Mutating a helical minibinder against a thermonuclease family protein

The target, a thermonuclease family protein from Bacillaceae, had this sequence: MLDLYNYKSTILKVVDGDTFKIKLDLGFRFSHQTELRLLRIDTPEVKKYPGRYKYDEEIAIGKQISDWVRTRIEGREVELQTQLDENDKYGRVLAEVFYEQENGKWVNLNQEMLDLGFDKQIIQEKLESSTTIEIPA

The starting binder, 68 residues long, had this one: MSPRERARREFARVLRAYERAVRAFAREEARMEREGASDEELSRYVLAIMRVQHGYRRRLRELERRMQ

Here is the predicted structure of the unmutated complex.
Amino acid sequence: MLDLYNYKSTILKVVDGDTFKIKLDLGFRFSHQTELRLLRIDTPEVKKYPGRYKYDEEIAIGKQISDWVRTRIEGREVELQTQLDENDKYGRVLAEVFYEQENGKWVNLNQEMLDLGFDKQIIQEKLESSTTIEIPA
Amino acid sequence: MSPRERARREFARVLRAYERAVRAFAREEARMEREGASDEELSRYVLAIMRVQHGYRRRLRELERRMQ
């Protein structure tokens, strides 16, 4: 194990599109359950928290994005490229998440979601302009 | 003793120290959990473990290169 920031992990629960409960493999047969936050992407909220969303449609889209993520990674072993934030006061693991598709190819989930336009700000802009939004299956 | 042999011995020593440190962290984490530490306290402790691991991993990587 010579990659400084690489950890193996099992995704226990997709809380929303960018936040997961995980079992983090700390090596030497030890693991710990903790929370992971995706680096670089901020997905639409799945609940109507005051001040965190602009449109009701945004919440429905956030739920669809969460379902999309869940079908790909929930219950599965993934590889994390972690980043320690010296100023993080919430104690979350910040990471790029890599998962294996059925064809054997490893994919960066964070980048895949960015490429698909799952970022909250992008979704809000599309709703403002009445652009149709479809989340793939 | 050759530089490669010296590096190999040091690599083994550091790897054993790394394992001992992770085992000690696991015992402390379990104790904190039994004594009612909050999820936030436990999560911050995990981050501290990861920082220590990065130090060991960096040293092991350096030594691995010298063993080639």
């Amino acid at each position: 194990m010579l990659d400084l920031y690489n950890y193996k992990s099992t995704i226990l629960k997709v809380v929303d599109g960018d936040t997961f409960k995980i079992k983090l493999d700390l090596g030497f047969r030890f693991s710990h359950q903790t929370e992971l936050r995706l680096l670089r992407i901020d997905t639409p909220e799945v609940k109507k928290y005051p001040g965190r969303y602009k449109y009701d449609e945004e919440i429905a889209i956030g739920k669809q994005i969460s379902d999309w993520v869940r079908t790909r990674i929930e219950g599965r072993e993934v590889e994390l490229q972690t980043q320690l934030d010296e100023n993080d006061k919430y104690g979350r693991v910040l990471a790029e998440v890599f998962y294996e598709q059925e064809n054997g190819k490893w994919v960066n989930l964070n980048q895949e979601m960015l490429d698909l336009g799952f970022d909250k700000q992008i979704i809000q802009e599309k709703l403002e302009s009445s652009t149709t939004i479809e989340i793939p299956a | 003793m050759s530089p490669r042999e010296r590096a190999r011995r040091e690599f083994a020593r550091v790897l054993r120290a790394y394992e001992r440190a992770v085992r000690a962290f696991a015992r402390e984490e379990a104790r904190m959990e039994r004594e009612g530490a909050s999820d936030e306290e436990l999560s911050r402790y995990v981050l501290a473990i990861m920082r220590v691991q990065h130090g060991y991993r960096r040293r092991l990587r350096e030594l691995e290169r010298r063993m080639q």

The site on the target combined strands with neighboring loops. The binder's first helix lay against target Phe28, Phe30 and His32. Its second helix ran from the target's loop at Lys89 to Gly91, across a largely hydrophobic patch including Tyr7, Leu24 and Leu84, to the N-terminal segment around Leu4.

All structures and outcomes here were computed, with predicted complexes judged at their interface, and none was measured. Each step mutated the running best, initially the starting design, and was compared with it.

The first step was Gln53→Arg, in the binder's second helix. The glutamine had hydrogen-bonded to target Tyr7 and the backbone of target Leu26. By the model, the variant was less likely to bind, and it was dropped. No reliable pose emerged. Arginine can also donate hydrogen bonds, but it is longer and charged, and probably could not reproduce the glutamine's geometry.

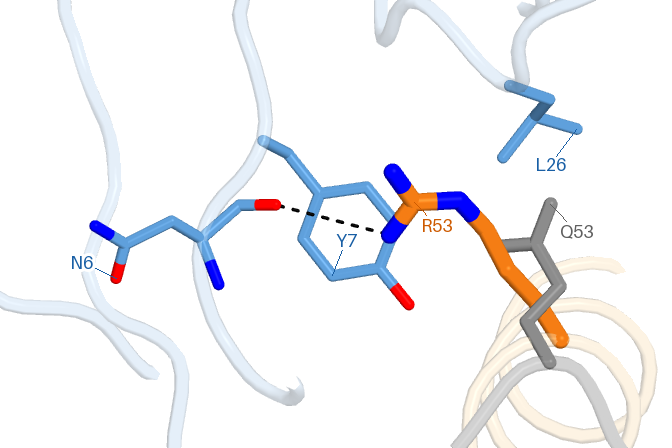
Gln53→Arg near target Asn6, Tyr7 and Leu26, with the old side chain gray, the new one orange and target residues blue. The close-ups each come from a single predicted structure, whose polar contacts are dashed; only those that persist from model to model count as bonds in the text.

Met50→Lys changed a second-helix residue that had nestled among target Tyr7, Leu24, Thr82, Leu84 and Val93. The mutation was predicted to be harmful, so methionine stayed. The model could not place the variant with confidence. Lysine shares methionine's flexibility, but burying its charge among these mostly nonpolar neighbors would probably be costly.

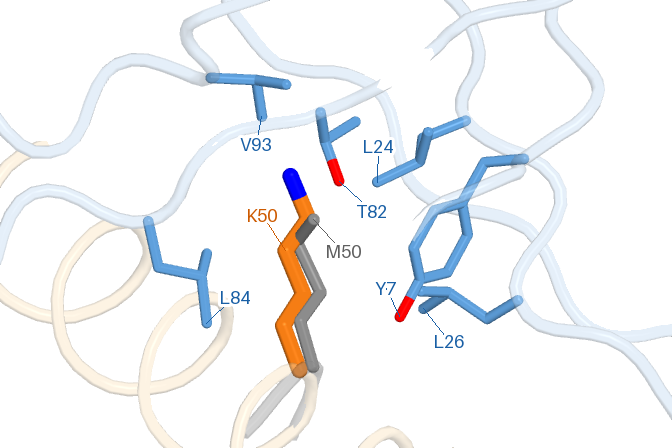
Met50→Lys, laid onto the earlier pose, with target Tyr7, Leu24, Leu84 and Val93.

Further along that helix came Arg57→Met. The arginine had hydrogen-bonded to the backbone of target Asp3, Leu4 and Asn6 and rested against Leu4 and Tyr7. The prediction was essentially unchanged, and the running best kept its arginine. Methionine made no lasting contact, but elsewhere binder Glu29 reached target Phe30, binder Val46 reached target Leu26, and binder His54 reached target Tyr7. These additions may have offset the lost bonds.

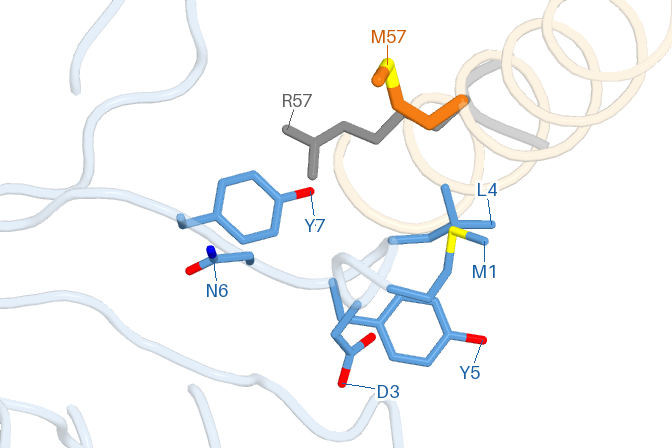
Arg57→Met beside target Asp3, Leu4, Asn6 and Tyr7.

His54→Ala shortened a second-helix side chain that had touched target Tyr5 and Leu84. This variant outperformed the starting design in silico and became the running best. Alanine kept the contact with Tyr5 and gave up Leu84. A bulky, polar ring may have fitted awkwardly here, and alanine also favors helix formation.

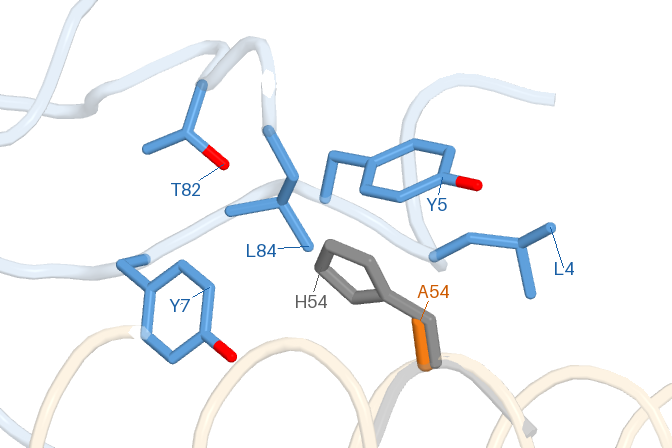
His54→Ala with target Tyr5, Tyr7 and Leu84.

On this new background, Arg57→Pro replaced the arginine bonded to the target's N-terminal backbone. A large predicted loss followed, and the mutation was discarded. There was no dependable pose to inspect. Proline lacks the amide hydrogen that a helix needs, so it probably distorted the helix as well as removing the arginine's contacts.

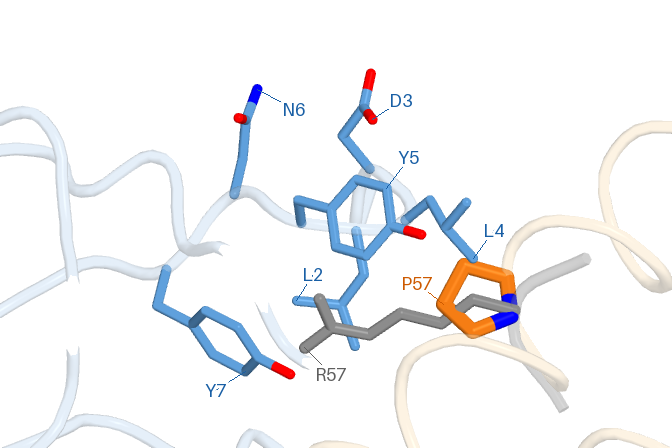
Arg57→Pro beside the target segment from Leu2 to Tyr7.

Met50→Leu returned to the methionine seated among target Tyr7, Leu24 and Leu84. The variant was far less likely to bind, by the model, and was set aside. Its placement was uncertain. Since leucine is nonpolar, hydrophobicity alone was evidently not enough. Taken with the lysine result, this suggested a pocket suited to a side chain both uncharged and unbranched.

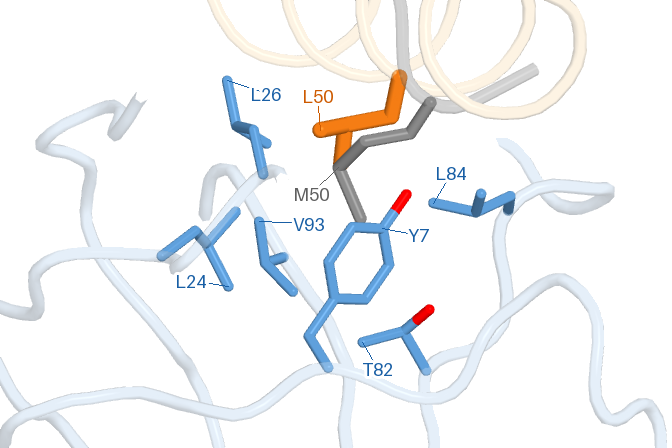
Met50→Leu among target Tyr7, Leu24, Thr82 and Leu84.

One helical turn away, Val46→Ser altered a binder residue that had leaned on target His32. This was predicted to destabilize the complex greatly, and valine was retained. No convincing complex was modelled. Serine is smaller and polar, and it probably left a gap where valine had covered the target's strands.

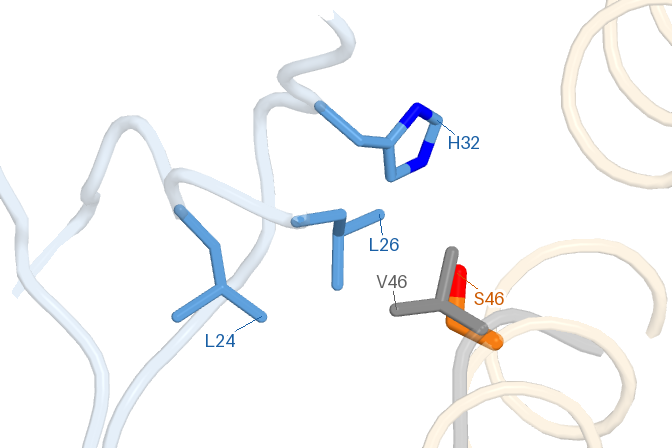
Val46→Ser, laid onto the earlier pose, near target Leu24, Leu26 and His32.

Arg57→Gln put a neutral amide in place of the arginine that reached the backbone of target Asp3, Leu4 and Asn6. The variant underperformed badly in silico and went no further. It had no well-defined pose. Glutamine may have been too short to make the same bonds, although the near-neutral methionine result showed that losing them could not be the whole explanation.

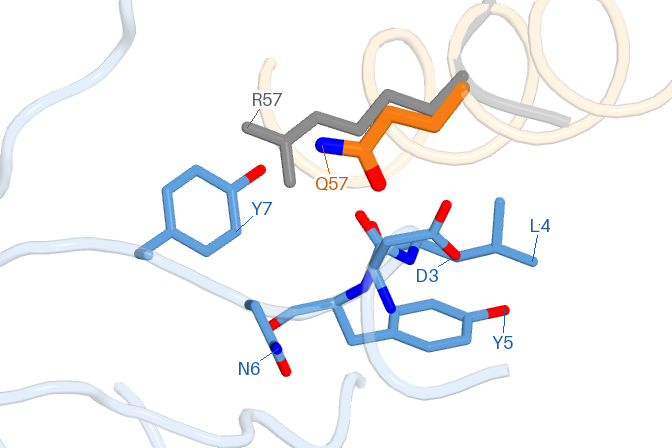
Arg57→Gln, laid onto the earlier pose, with target Asp3, Leu4, Asn6 and Tyr7.

The next step, Arg57→His, placed a ring where arginine had lain along target Leu4 and Tyr7. It was predicted to be very harmful, and the running best stood. Again the binder was not confidently positioned. Histidine is compact and stiff, and might have supplied neither arginine's reach nor the pliable nonpolar chain of methionine.

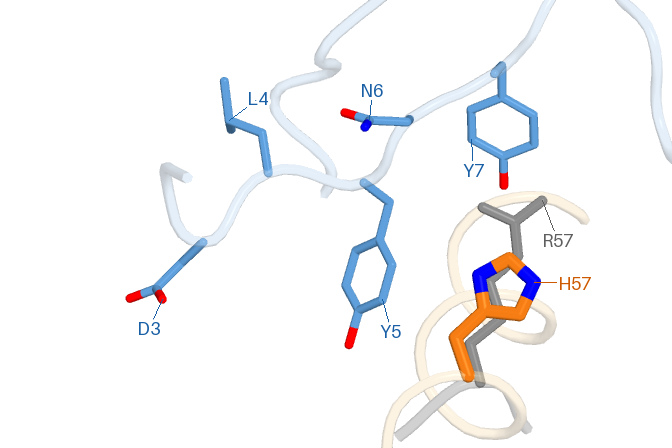
Arg57→His beside target Asp3, Leu4, Asn6 and Tyr7.

In the first helix, Glu19→Leu changed a residue that had rested on target Phe28. The outcome was a predicted loss, so glutamate remained. Leucine still touched Phe28, and the contacts did not explain the difference. Glutamate may have been better suited to a partly exposed position in an arginine-rich helix.

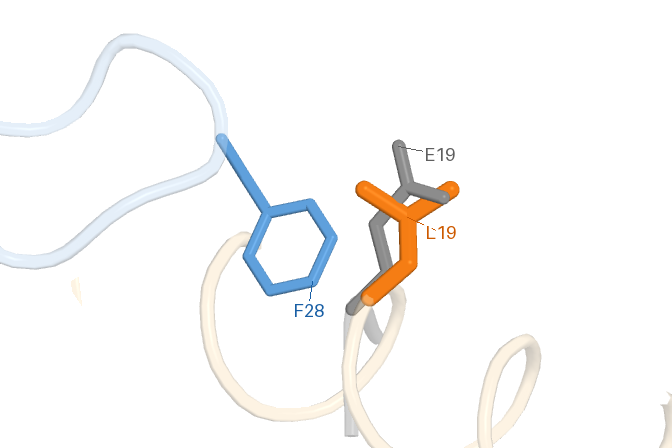
Glu19→Leu next to target Phe28.

Gly55→Val added a side chain at a second-helix position that had no steady contact with the target. The model judged this variant much more likely to bind, and it became the running best, with Ala54 carried along.

Valine did not engage the target either. Elsewhere, binder Glu29 and Ile49 gained contact with target Phe30 and binder Val46 with target Leu26, while binder Leu15 eased away from target Phe28. Glycine makes a helix flexible, so replacing it may have steadied the helix or adjusted how the binder sat. Any such benefit would have been indirect.

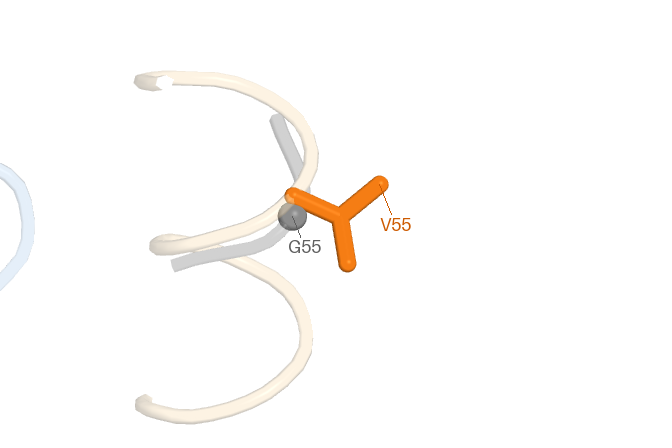
Gly55→Val, with no target residue near enough to be drawn.

With Val55 in place, Arg57→Tyr exchanged the arginine at the target's N-terminal backbone for an aromatic residue. The variant fell far short of the running best in silico and was rejected. The model offered no trustworthy pose, but the broad ring may have crowded this segment. Of all the replacements here, only methionine had been tolerated, on an earlier background, which hinted at a preference for long, flexible side chains.

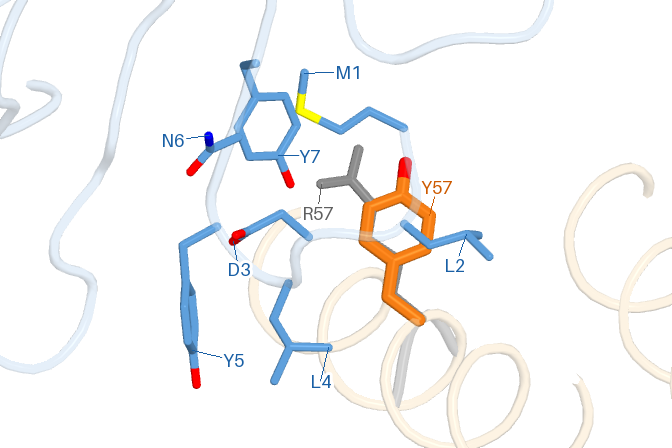
Arg57→Tyr, laid onto the earlier pose, beside target Met1 to Tyr7.

Ala26→Met enlarged a first-helix residue that had sat against target Phe30. It was predicted to be strongly destabilizing and was not kept. Methionine touched target Leu26 as well as Phe30, binder Arg23 gained contact with Phe30, and binder Gln53 packed against target Tyr7. However, binder Glu29 and Ile49 both lost Phe30. The larger side chain probably disturbed the close fit around that ring, despite the added contacts.

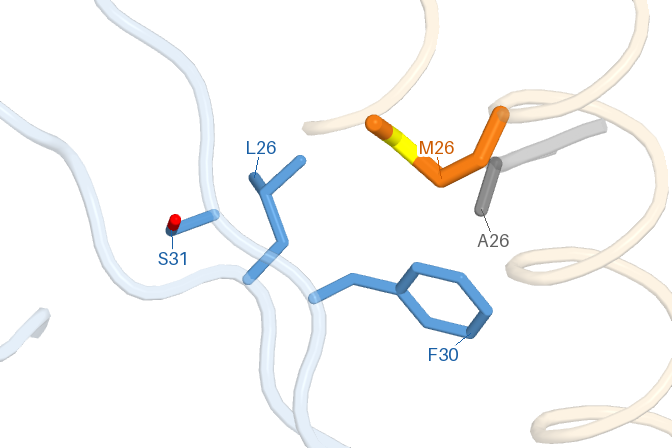
Ala26→Met with target Leu26, Phe30 and Ser31.

In the same helix, Tyr18→Trp swapped the aromatic ring that had met target Phe28. This brought a steep predicted loss, and tyrosine stayed. Tryptophan also contacted Phe28, so the contacts left the result unexplained. Its larger ring may have been harder to accommodate.

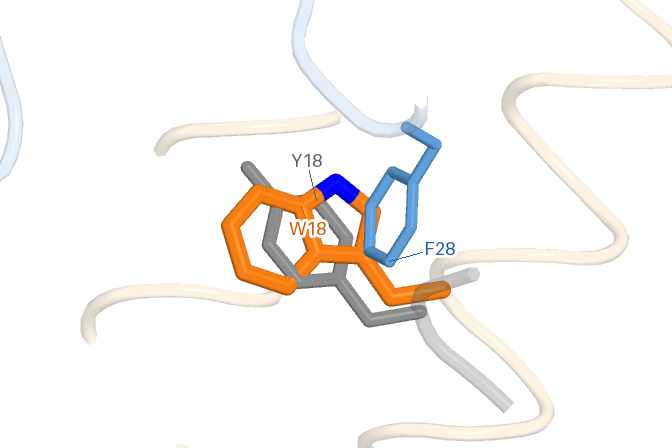
Tyr18→Trp next to target Phe28.

Ser43→Ala removed a hydroxyl from the second helix. In the running best, this serine had hydrogen-bonded to target Thr34 and lain against target Gly91. The variant was much less likely to bind, by the model, and was abandoned. Alanine still touched Gly91 but could not bond to Thr34, which pointed to the hydroxyl as the valuable part.

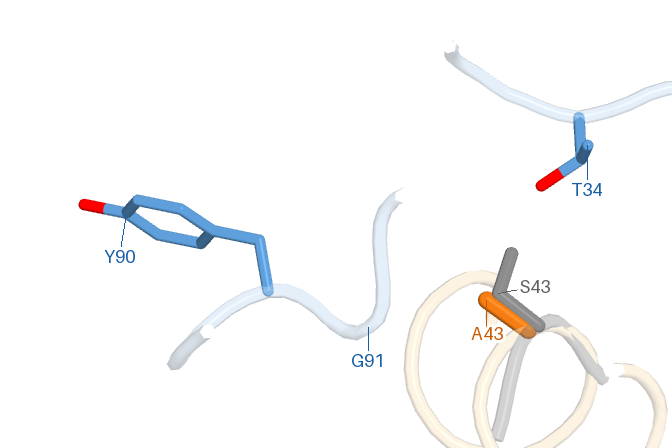
Ser43→Ala with target Thr34, Tyr90 and Gly91.

Leu15→Ile changed a first-helix residue that had only grazed target Phe28. It underperformed in silico, leaving the running best as it was. Isoleucine made no persistent contact. So faint an interaction explained little, and branching nearer the backbone may instead have hurt the binder's own helix or packing.

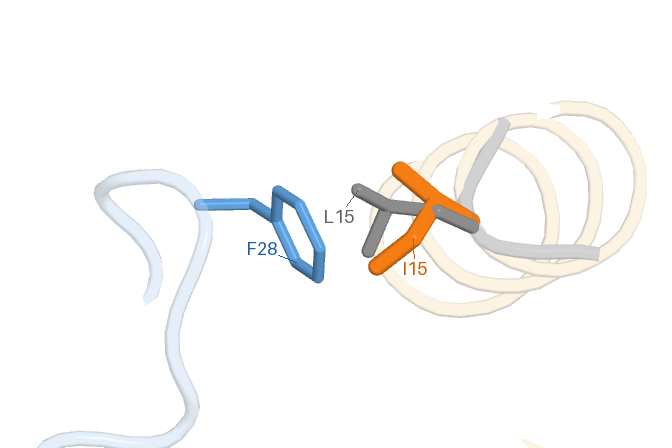
Leu15→Ile near target Phe28.

Glu29→Tyr replaced a first-helix residue that had touched target Phe30 and His32 and hydrogen-bonded to His32. The mutation was predicted to be helpful, and the variant became the running best. Tyrosine preserved both contacts and the hydrogen bond. Binder Ser43 gained a bond to target His32 and binder Arg44 packed against target Lys89, while binder Met50 lost target Val93. An aromatic ring probably suited the two target rings better than a carboxylate, while still offering a polar group.

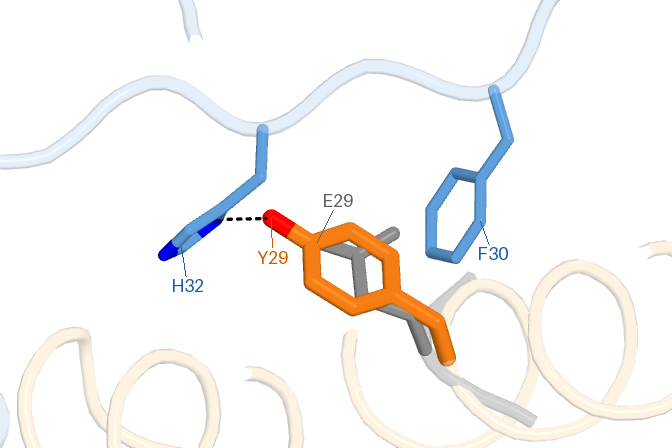
Glu29→Tyr with target Phe30 and His32.

The best design overall carried Glu29→Tyr/His54→Ala/Gly55→Val. It far outperformed the starting design in silico, and its interface was predicted with confidence.

Its sequence was: MSPRERARREFARVLRAYERAVRAFAREYARMEREGASDEELSRYVLAIMRVQAVYRRRLRELERRMQ

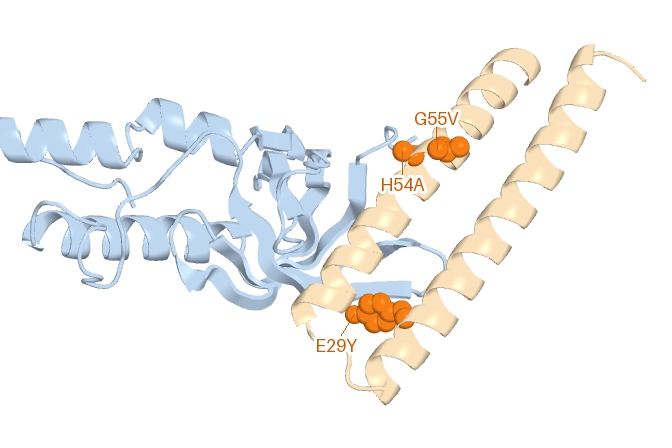
The whole final complex, with the target pale blue, the binder pale orange and the side chains that differ from the start as orange spheres.

For this target, the predictions favored a closely fitted hydrophobic center. Binder position 50 wanted methionine against target Tyr7, Leu24, Thr82 and Leu84, with valine at 46 against target Leu26 and His32. Around target Phe30, they favored a small alanine at binder position 26 and, at 29, a tyrosine able to pack and to bond with His32. Target Phe28 was better served by binder Tyr18 and Glu19 than by the alternatives tried.

The favored polar anchors were binder Ser43, bonded to target His32 and Thr34, and binder Gln53, bonded to target Tyr7 and the Leu26 backbone. Binder Arg57 suited the target's N-terminal backbone, though methionine there had been predicted to be harmless. Nearby, the model preferred alanine to histidine at binder position 54, and valine to glycine at 55, even without target contact.

The predictions argued against charge or branching at binder position 50, serine at 46, arginine at 53, and losing the hydroxyl at 43. They also disfavored extra bulk at 18 and 26, isoleucine at 15, leucine at 19, and proline, glutamine or aromatic rings at 57.